# Designing an antibody against an Lrp/AsnC family regulator

The target is an Lrp/AsnC family transcriptional regulator from the Stenosarchaea group, possibly a single domain of it.

Target sequence: MTVAYVLCVVSSGTEKETLDKLSQYDGVTDSFIVYGEYDIVLKIEVDSTDELRKFMTDVVRNIPAIERTTTLITI

The binder is an antibody Fv.

Starting design: VH: EVQLLESGGGLVQPGGSLRLSCAASGIIDYKKYVMYWVRQAPGKGLEWIGSIFDGYDTLTYYADSAKGRFTISRDNSKNTLYLQMNSLRAEDTAVYYCARSIERSPRTLELWGQGTLVTVSS VL: DIQMTQSPSSLSASVGDRVTITCQASESVPFNYLAWYQQKPGKAPKLLIYRSSKLQSGVPSRFSGSGSGTDFTLTISSLQPEDFATYYCQQGSYLGDIGLTFGGGTKVEIK

Here is the predicted structure of the unmutated complex.
């Protein structure tokens, strides 16, 4: 079990649509629109760091509204 | 026990309309699930028709065969999924299943109803 | 759309045989959102395998799934009488307006 938090910056006006799309991904257990440097916070619970890497590659690569991300992996 | 039960199928003429219902029982937190419609023509394979998810906004997705003619909706207070079918054609004849995803795997259909038969013929 | 080509369309096998069914996707299936279903005549499909290789609760361990990217396999290690059915693979695209796509099915018949 790998638990991570993914912080996303998204294009202006896309926050709700982007969060709704992200919340449909396997392993996204919580999601929030937030104020601050980031726009969206995701809590991710997946089986392994390899599955986390697939999520990041497939999600980031295929959602143009996501401009950048920062990933915090729990220990 | 968690169950899905479709209703509203029947015989309808081409160009007609029909509304299918899918009642869910025993589901905790119904709103969080993606709900699905899948059909199967007699002797044929499975065809996804559409999906609905209630987030900040309602997201609906439709197969090309359904776009413009079918509308998916849900009433979360009644744990019920709907499929409004308009401008029906003979090729819409099928058993229509509703389905719910696995928790944590929203694109995989764990729970299926029994199906309801829709027949479109003159 | 991601198209799923399922092979073979039918096969005949005996109880105890090892059975292998394949699905090939026209594009890489993101996140290994690939599932396998069993369907008997007059019944709704039953989920066997999700995320390419994860066994659904209550499914016998003789069923296994493997593969990633474009090539996926369902294996039944020792066919049982209750396993004669039609099997479908299904990809779950989660991007854009693209939804779920099923393979054409594989009918497993008694020899």
């Amino acid at each position: 079990m790998t638990v991570a938090y993914v912080l996303c910056v998204v294009s202006s006006g896309t926050e709700k649509e982007t969060l709704d799309k992200l919340s449909q991904y396997d392993g996204v257990t919580d999601s929030f629109i937030v104020y601050g440097e980031y726009d969206i916070v995701l809590k991710i619970e997946v089986d392994s760091t390899d599955e986390l890497r697939k999520f990041m590659t497939d999600v980031v690569r295929n959602i143009p509204a996501i401009e950048r991300t920062t990933t915090l992996i729990t220990i | 026990e968690v169950q899905l039960l479709e209703s509203g199928g029947g015989l309808v003429q081409p160009g007609g309309s029909l509304r299918l219902s899918c009642a869910a029982s025993g589901i905790i937190d119904y709103k969080k699930y993606v709900m699905y419609w899948v059909r199967q023509a007699p002797g044929k394979g499975l065809e996804w028709i559409g999906s609905i998810f209630d987030g900040y906004d309602t997201l609906t997705y439709y197969a090309d065969s359904a776009k413009g003619r079918f509308t998916i909706s849900r009433d979360n207070s009644k744990n019920t999924l709907y499929l409004q079918m308009n401008s029906l054609r003979a090729e819409d004849t099928a058993v229509y299943y509703c389905a719910r995803s696995i928790e944590r795997s929203p694109r995989t259909l764990e729970l299926w109803g029994q199906g309801t038969l829709v027949t479109v013929s003159s | 759309d991601i198209q799923m080509t399922q092979s073979p369309s039918s096969l005949s096998a005996s109880v105890g045989d090892r059975v292998t069914i394949t699905c090939q996707a026209s594009e890489s299936v993101p996140f290994n959102y690939l599932a396998w279903y069993q369907q008997k005549p007059g019944k709704a499909p039953k989920l066997l395998i999700y995320r390419s290789s994860k066994l659904q609760s209550g499914v016998p361990s003789r069923f296994s799934g493997s593969g990633s990217g474009t090539d996926f396999t369902l294996t039944i290690s020792s066919l049982q009488p209750e396993d004669f059915a039609t099997y479908y693979c299904q990809q779950g695209s989660y991007l854009g307006d693209i939804g779920l796509t099923f393979g054409g099915g594989t009918k497993v018949e008694i020899k």

The site spans helical residues within K16–Q24 and E51–V59, the Y25–G27 loop, and nearby strand and loop residues such as V46 and D47. Binder residues are marked VH or VL, and unmarked residues are the target's. Numbering runs sequentially along each chain.

All structures and binding effects here are computed, and none comes from a laboratory test. Each candidate is built on and compared with the working design, the best so far. The starting design has no reliable pose on the target.

## VH S105N

Does VH S105N make a stronger binder, a weaker binder, or no change?

Prediction: A weaker binder.

This CDR-H3 edit swaps a hydroxyl for a larger amide. Neither version docks convincingly, so contacts cannot explain the decline. VH S105 stays.

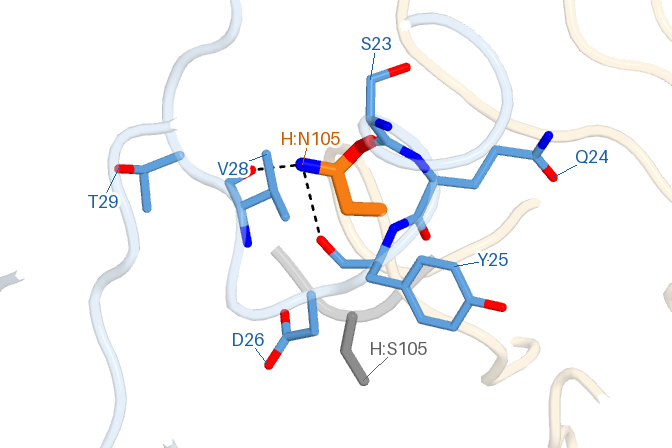
VH S105N near Q24 and D26, with the old binder overlaid on the new pose, the old side chain gray, the new one orange and target residues blue. Dashes in these pictures mark polar contacts in a single prediction; only those that persist from model to model count as bonds in the text.

## VH G55N + R107N

Tighter or looser binding after VH G55N + R107N?

Prediction: Looser.

CDR-H2 loses a flexible glycine and CDR-H3 a positive charge. The pose remains uncertain, leaving the cause unknown, and both edits are dropped.

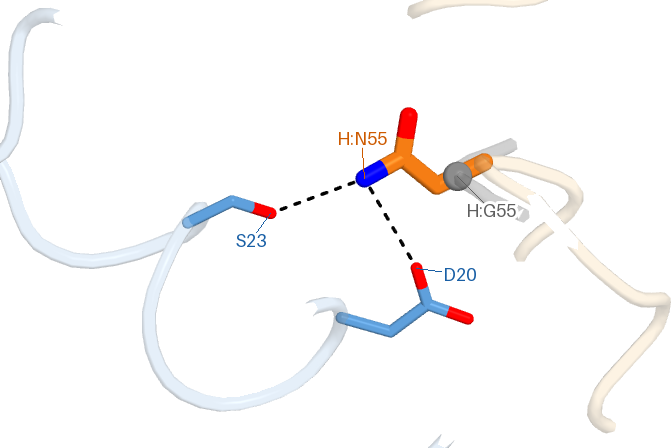
VH G55N near D20 and S23.

## VH L59E + VL F31W

Would VH L59E + VL F31W improve or spoil binding?

Prediction: The pair tends to spoil it.

An acid replaces a hydrophobic residue in CDR-H2, and a CDR-L1 ring grows. There is still no dependable pose to interpret. We keep the starting design.

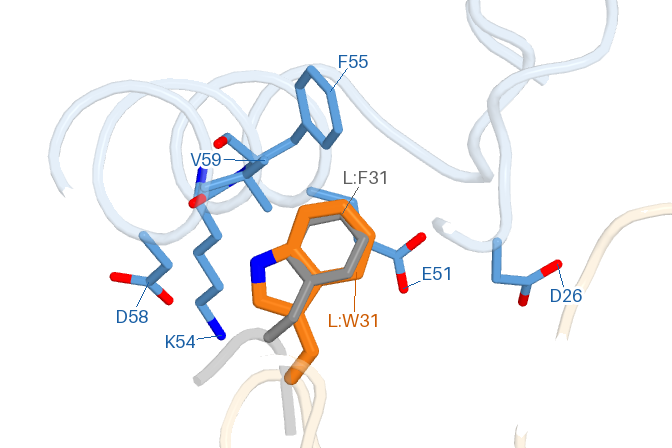
VL F31W near E51, K54 and F55.

## VH R104S + VL Y33Q

Where does VH R104S + VL Y33Q belong: stronger, weaker or unchanged?

Prediction: Stronger.

A credible pose emerges. VL Q33 in CDR-L1 hydrogen-bonds to D26, while VH S104 in CDR-H3 only grazes D26 and G27. An amide suits an acidic partner, but removing the bulky arginine may matter too. Both edits enter the working design.

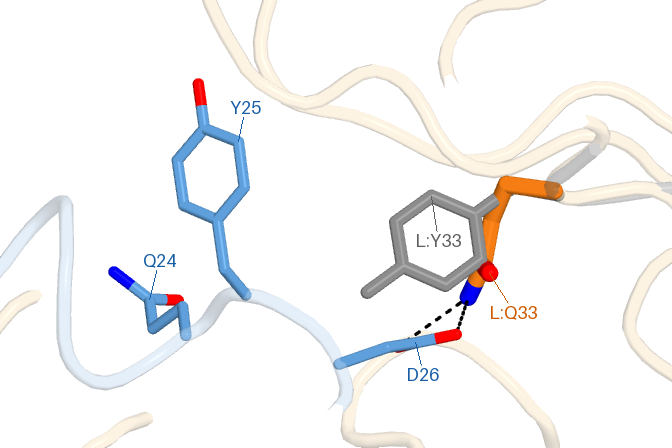
VL Y33Q near Q24, Y25 and D26.

## VH P106K

Is binding tighter or looser with VH P106K?

Prediction: Tighter.

The CDR-H3 proline rests against Q24 and D26. Lysine keeps the Q24 contact, hydrogen-bonds to the backbone of S23 and V28, and bonds to D26 through its own backbone. Proline lacks both a backbone NH and a charged tip, which plausibly explains the gain.

Salt bridges form from VH R107 to D26 and from VL R51 to D47, although VH S105 loses its bond to D26 and VH Y56 leaves L19. The lysine is kept.

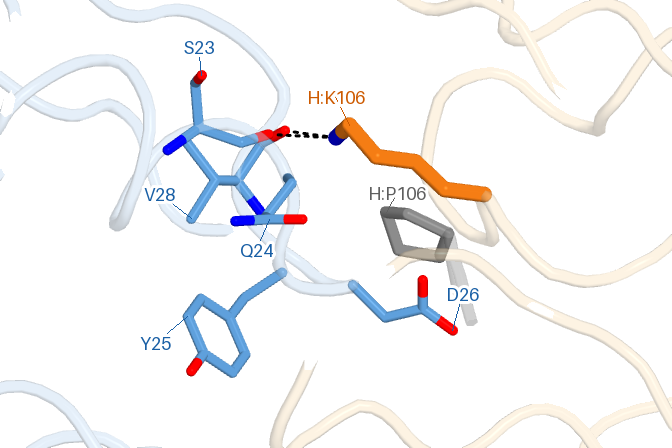
VH P106K near S23, Q24, D26 and V28.

## VH D57E

Can you tell whether VH D57E helps or harms binding?

Prediction: It tends to harm it.

In CDR-H2, VH D57 lies against the like-charged D20 and bonds to it through the backbone. Glutamate avoids the close charge pairing but retains only the backbone bond. The salt bridge from VH R107 to D26 also goes. These losses may outweigh the restored contacts of VH Y56 and VH S105, and the edit is dropped.

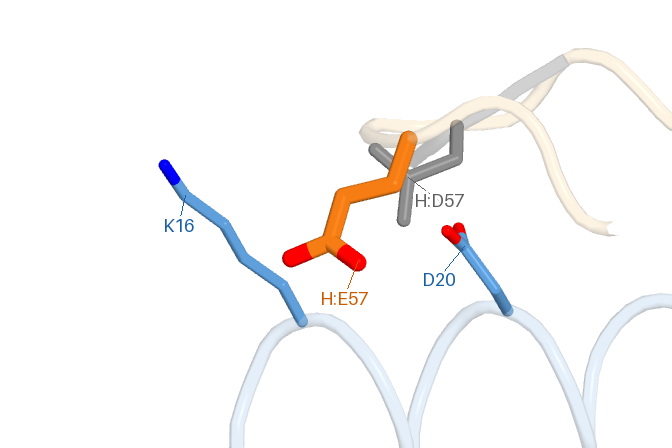
VH D57E near K16 and D20.

## VH D57T + VL P30L

Stronger, weaker or no change: which fits VH D57T + VL P30L?

Prediction: Stronger.

VH T57 keeps the backbone bond to D20, adds a side-chain bond to it, and packs against K16 and E17. A short, neutral hydroxyl seems to suit this spot better than either acid. In CDR-L1, VL L30 meets K54 and F55, where proline had no lasting contact.

The pose shifts as well, bringing VH L59 onto K21 and costing VH K106 its bond to S23. Credit cannot be divided, and both edits carry forward.

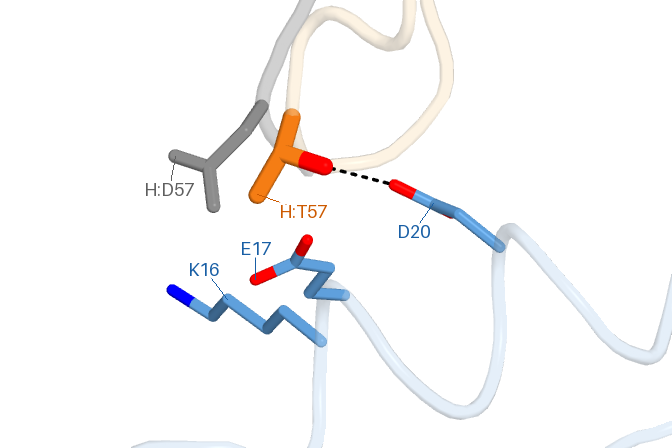
VH D57T near K16, E17 and D20, with the old binder overlaid on the new pose.

## VH G55S + T57R

Does VH G55S + T57R tighten or loosen binding?

Prediction: It loosens it greatly.

Arginine might seem a natural partner for D20, yet VH R57 only brushes it, giving up threonine's hydrogen bonds and packing. VH Y56 and VH L59 also lose contacts. The long side chain probably fits poorly, though VH S55, as marginal a contact as the glycine, could contribute by restricting the loop. Neither is kept.

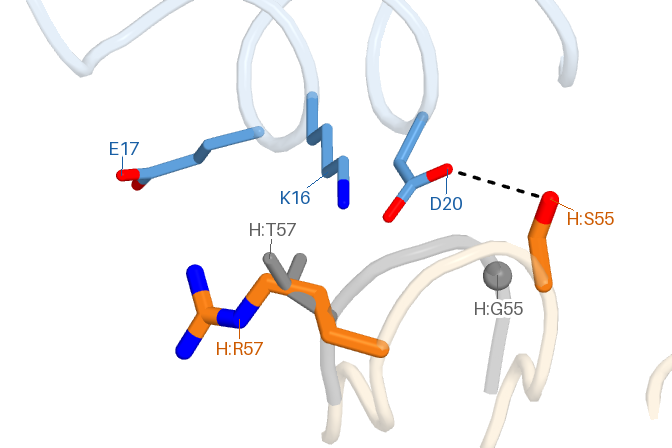
VH T57R and VH G55S near K16, E17 and D20.

## VL S93F

Would you expect VL S93F to improve or spoil binding?

Prediction: It seems to do neither.

The CDR-L3 serine hardly reaches Y25, whereas phenylalanine packs against it. The added contact brings no evident benefit, so VL S93 stays.

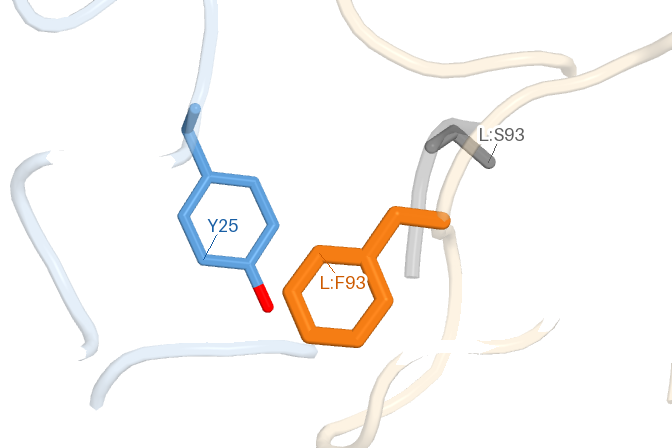
VL S93F beside Y25.

## VH Y56N + VL R51P + VL Y94W

Is VH Y56N + VL R51P + VL Y94W a stronger binder, a weaker one, or the same?

Prediction: A weaker one.

VH N56 adds a hydrogen bond to D20 but loses tyrosine's hydrophobic contacts with L19 and I33. Proline in CDR-L2 removes the salt bridge that VL R51 now makes with D26. VL W94 in CDR-L3 gains a backbone bond to Y25. Either loss could account for the result, and all three edits are discarded.

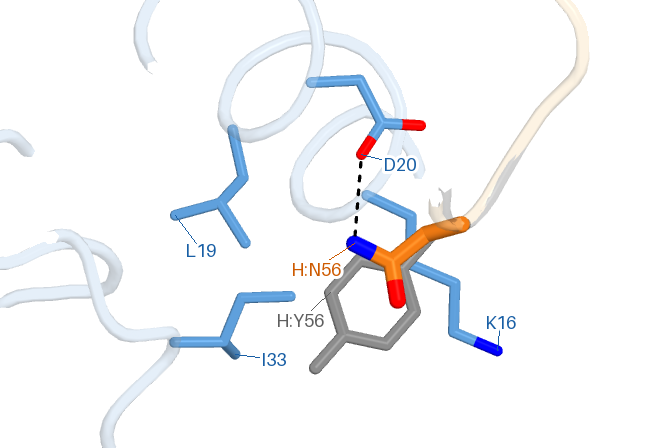
VH Y56N near K16, L19, D20 and I33.

## VH G55R + L59V

Tighter or looser after VH G55R + L59V?

Prediction: Looser.

VH R55 reaches S31 with a hydrogen bond. However, the shorter VH V59 gives up leucine's packing on E17, D20 and K21, and VH T57 loses its side-chain bond to D20. A poorer fit along this helix is a likely cause. The working design stands.

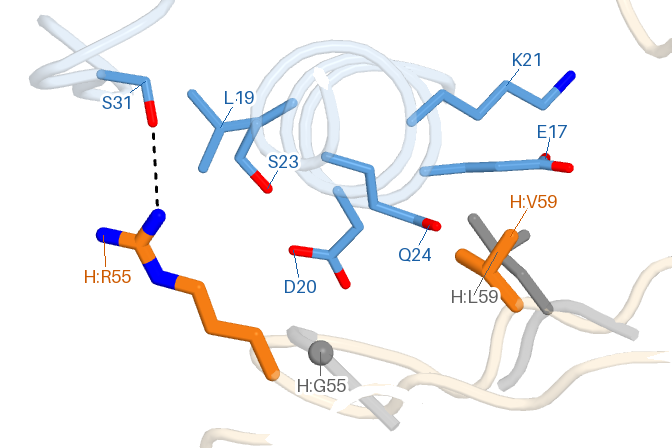
VH L59V and VH G55R near E17, D20, K21 and S31.

## VL F31N

Does VL F31N tend to improve or spoil binding?

Prediction: It tends to spoil it.

VL F31 nestles among Y25, G27, V46, E51 and F55. Asparagine preserves only the backbone bond to E51. Although VL L30 picks up Y25 and V59, a small polar group apparently cannot replace the ring in this largely hydrophobic patch. Phenylalanine stays.

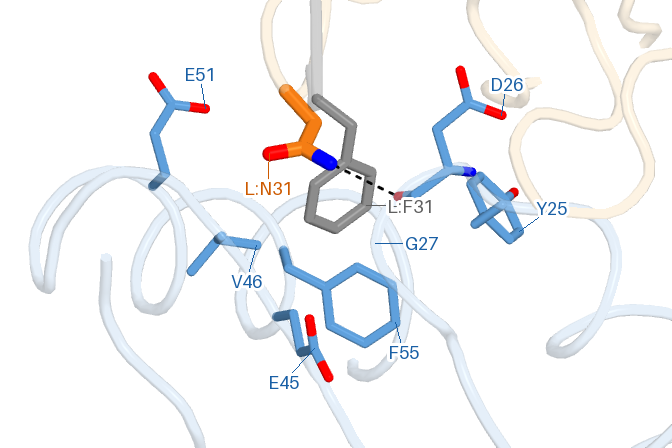
VL F31N near Y25, V46, E51 and F55.

## VL S93T

How would you sort VL S93T: stronger, weaker or no change?

Prediction: No change.

Threonine, like serine, only skims Y25. Together with the phenylalanine result, this suggests a tolerant position. Serine remains.

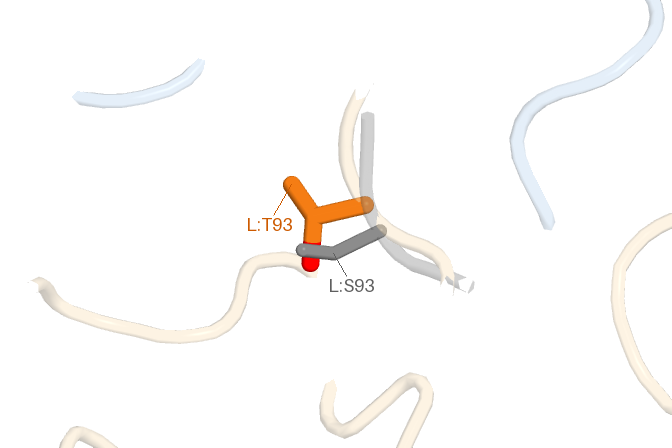
VL S93T, with no target residue close enough to draw.

## VH S101N + S104N + R107Q

Is the grip tighter or looser with VH S101N + S104N + R107Q?

Prediction: Tighter.

In CDR-H3, VH R107 by now only grazes Q24 and Y25, whereas glutamine hydrogen-bonds to the Q24 backbone. VH position 101 still has no steady contact, and VH position 104 still just brushes D26. Elsewhere, VL Q33 gains a bond to the D26 backbone and VL L95 meets V59. Glutamine offers the most visible explanation, but it is not tested alone. All three carry forward.

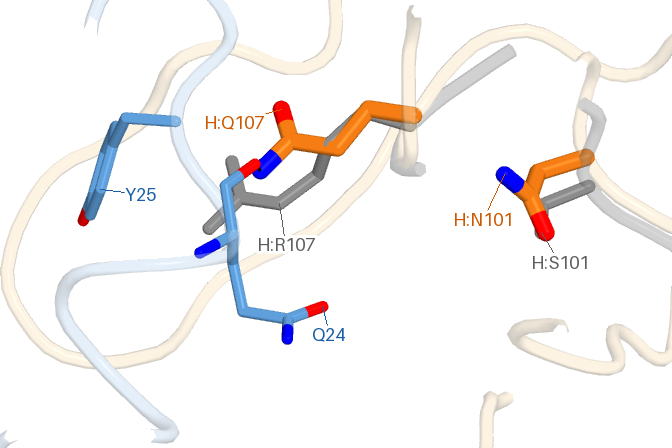
VH R107Q and VH S101N, with Q24 and Y25.

## VL S28M

Will VL S28M help or hurt binding?

Prediction: It tends to help.

Serine in CDR-L1 contacts K54, while the longer methionine spans E51 and K54, probably lying along their nonpolar stems. VL E27 gains a salt bridge to K54, though it also approaches the like-charged D58. VH K106 gains packing on S23, and VH Y56 leaves I33. Methionine joins the working design.

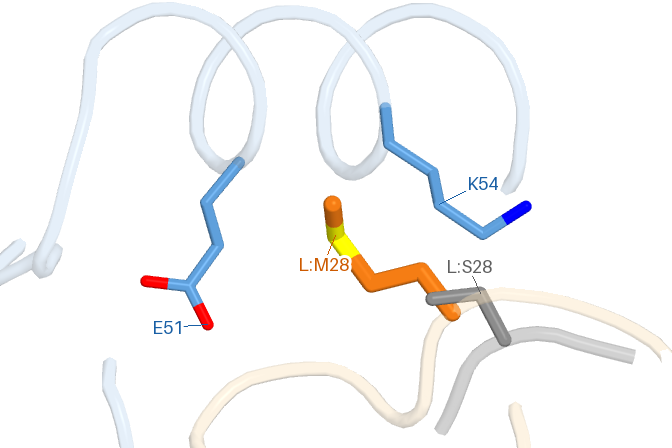
VL S28M near E51 and K54.

## VL S93F + L95S

Does VL S93F + L95S give stronger binding, weaker binding, or no change?

Prediction: No real change.

VL F93 packs against Y25 and V59. Also in CDR-L3, VL S95 trades leucine's Y25 contact for hydrogen bonds to N62 and the D58 backbone, while VH K106 loses its S23 packing. Gains and losses may cancel, and neither edit is adopted.

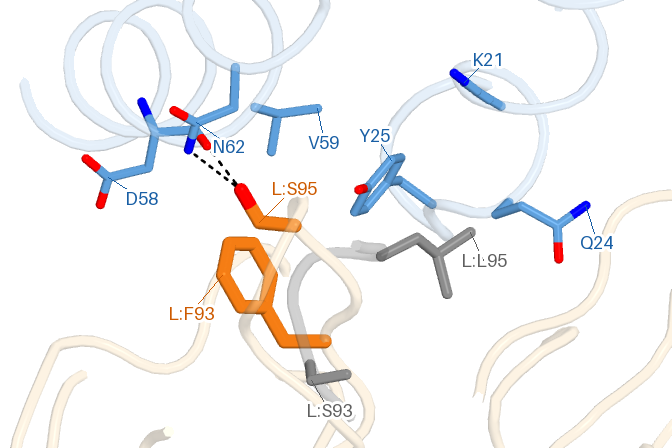
VL L95S and VL S93F near Y25, D58, V59 and N62.

## The resulting design

The best design carries VH D57T + S101N + R104N + P106K + R107Q and VL S28M + P30L + Y33Q. It has a confidently modelled interface and is predicted to bind far better than the start.

Final design: VH: EVQLLESGGGLVQPGGSLRLSCAASGIIDYKKYVMYWVRQAPGKGLEWIGSIFDGYTTLTYYADSAKGRFTISRDNSKNTLYLQMNSLRAEDTAVYYCARNIENSKQTLELWGQGTLVTVSS VL: DIQMTQSPSSLSASVGDRVTITCQASEMVLFNQLAWYQQKPGKAPKLLIYRSSKLQSGVPSRFSGSGSGTDFTLTISSLQPEDFATYYCQQGSYLGDIGLTFGGGTKVEIK

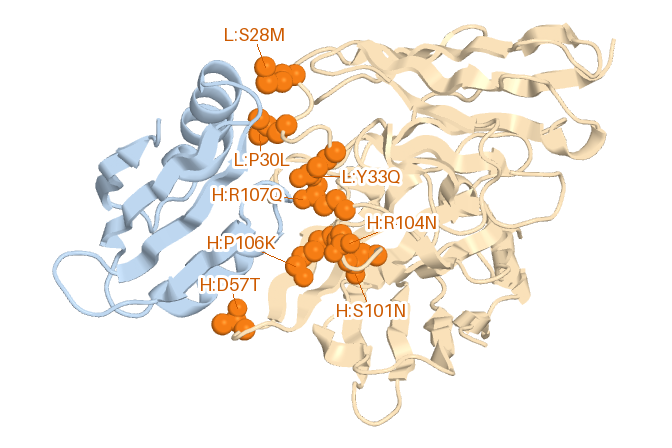
The final complex, with the target pale blue, the binder pale orange and side chains that differ from the start as orange spheres.

## What this target wants

Along the K16–K21 helix, the predictions favor a short hydroxyl at VH 57 to bond with D20, flanked by tyrosine at VH 56 and leucine at VH 59 for packing.

Around S23–D26, they favor hydrogen-bond donors: lysine at VH 106, glutamine at VH 107 and VL 33, serine at VH 105, and arginine at VL 51 to pair with D26.

Toward V46 and the E51–F55 stretch, they favor hydrophobic side chains: phenylalanine at VL 31, leucine at VL 30 and methionine at VL 28. The single edits give the clearest support to VH K106, VL F31 and VL M28, and several other preferences rest on combined edits.

The predictions discourage charged residues at VH 57, shrinking the packing side chains at VH 56, VH 59 or VL 31, and removing the VL R51 salt bridge. Extra bulk at VL 93 adds contact without a predicted gain.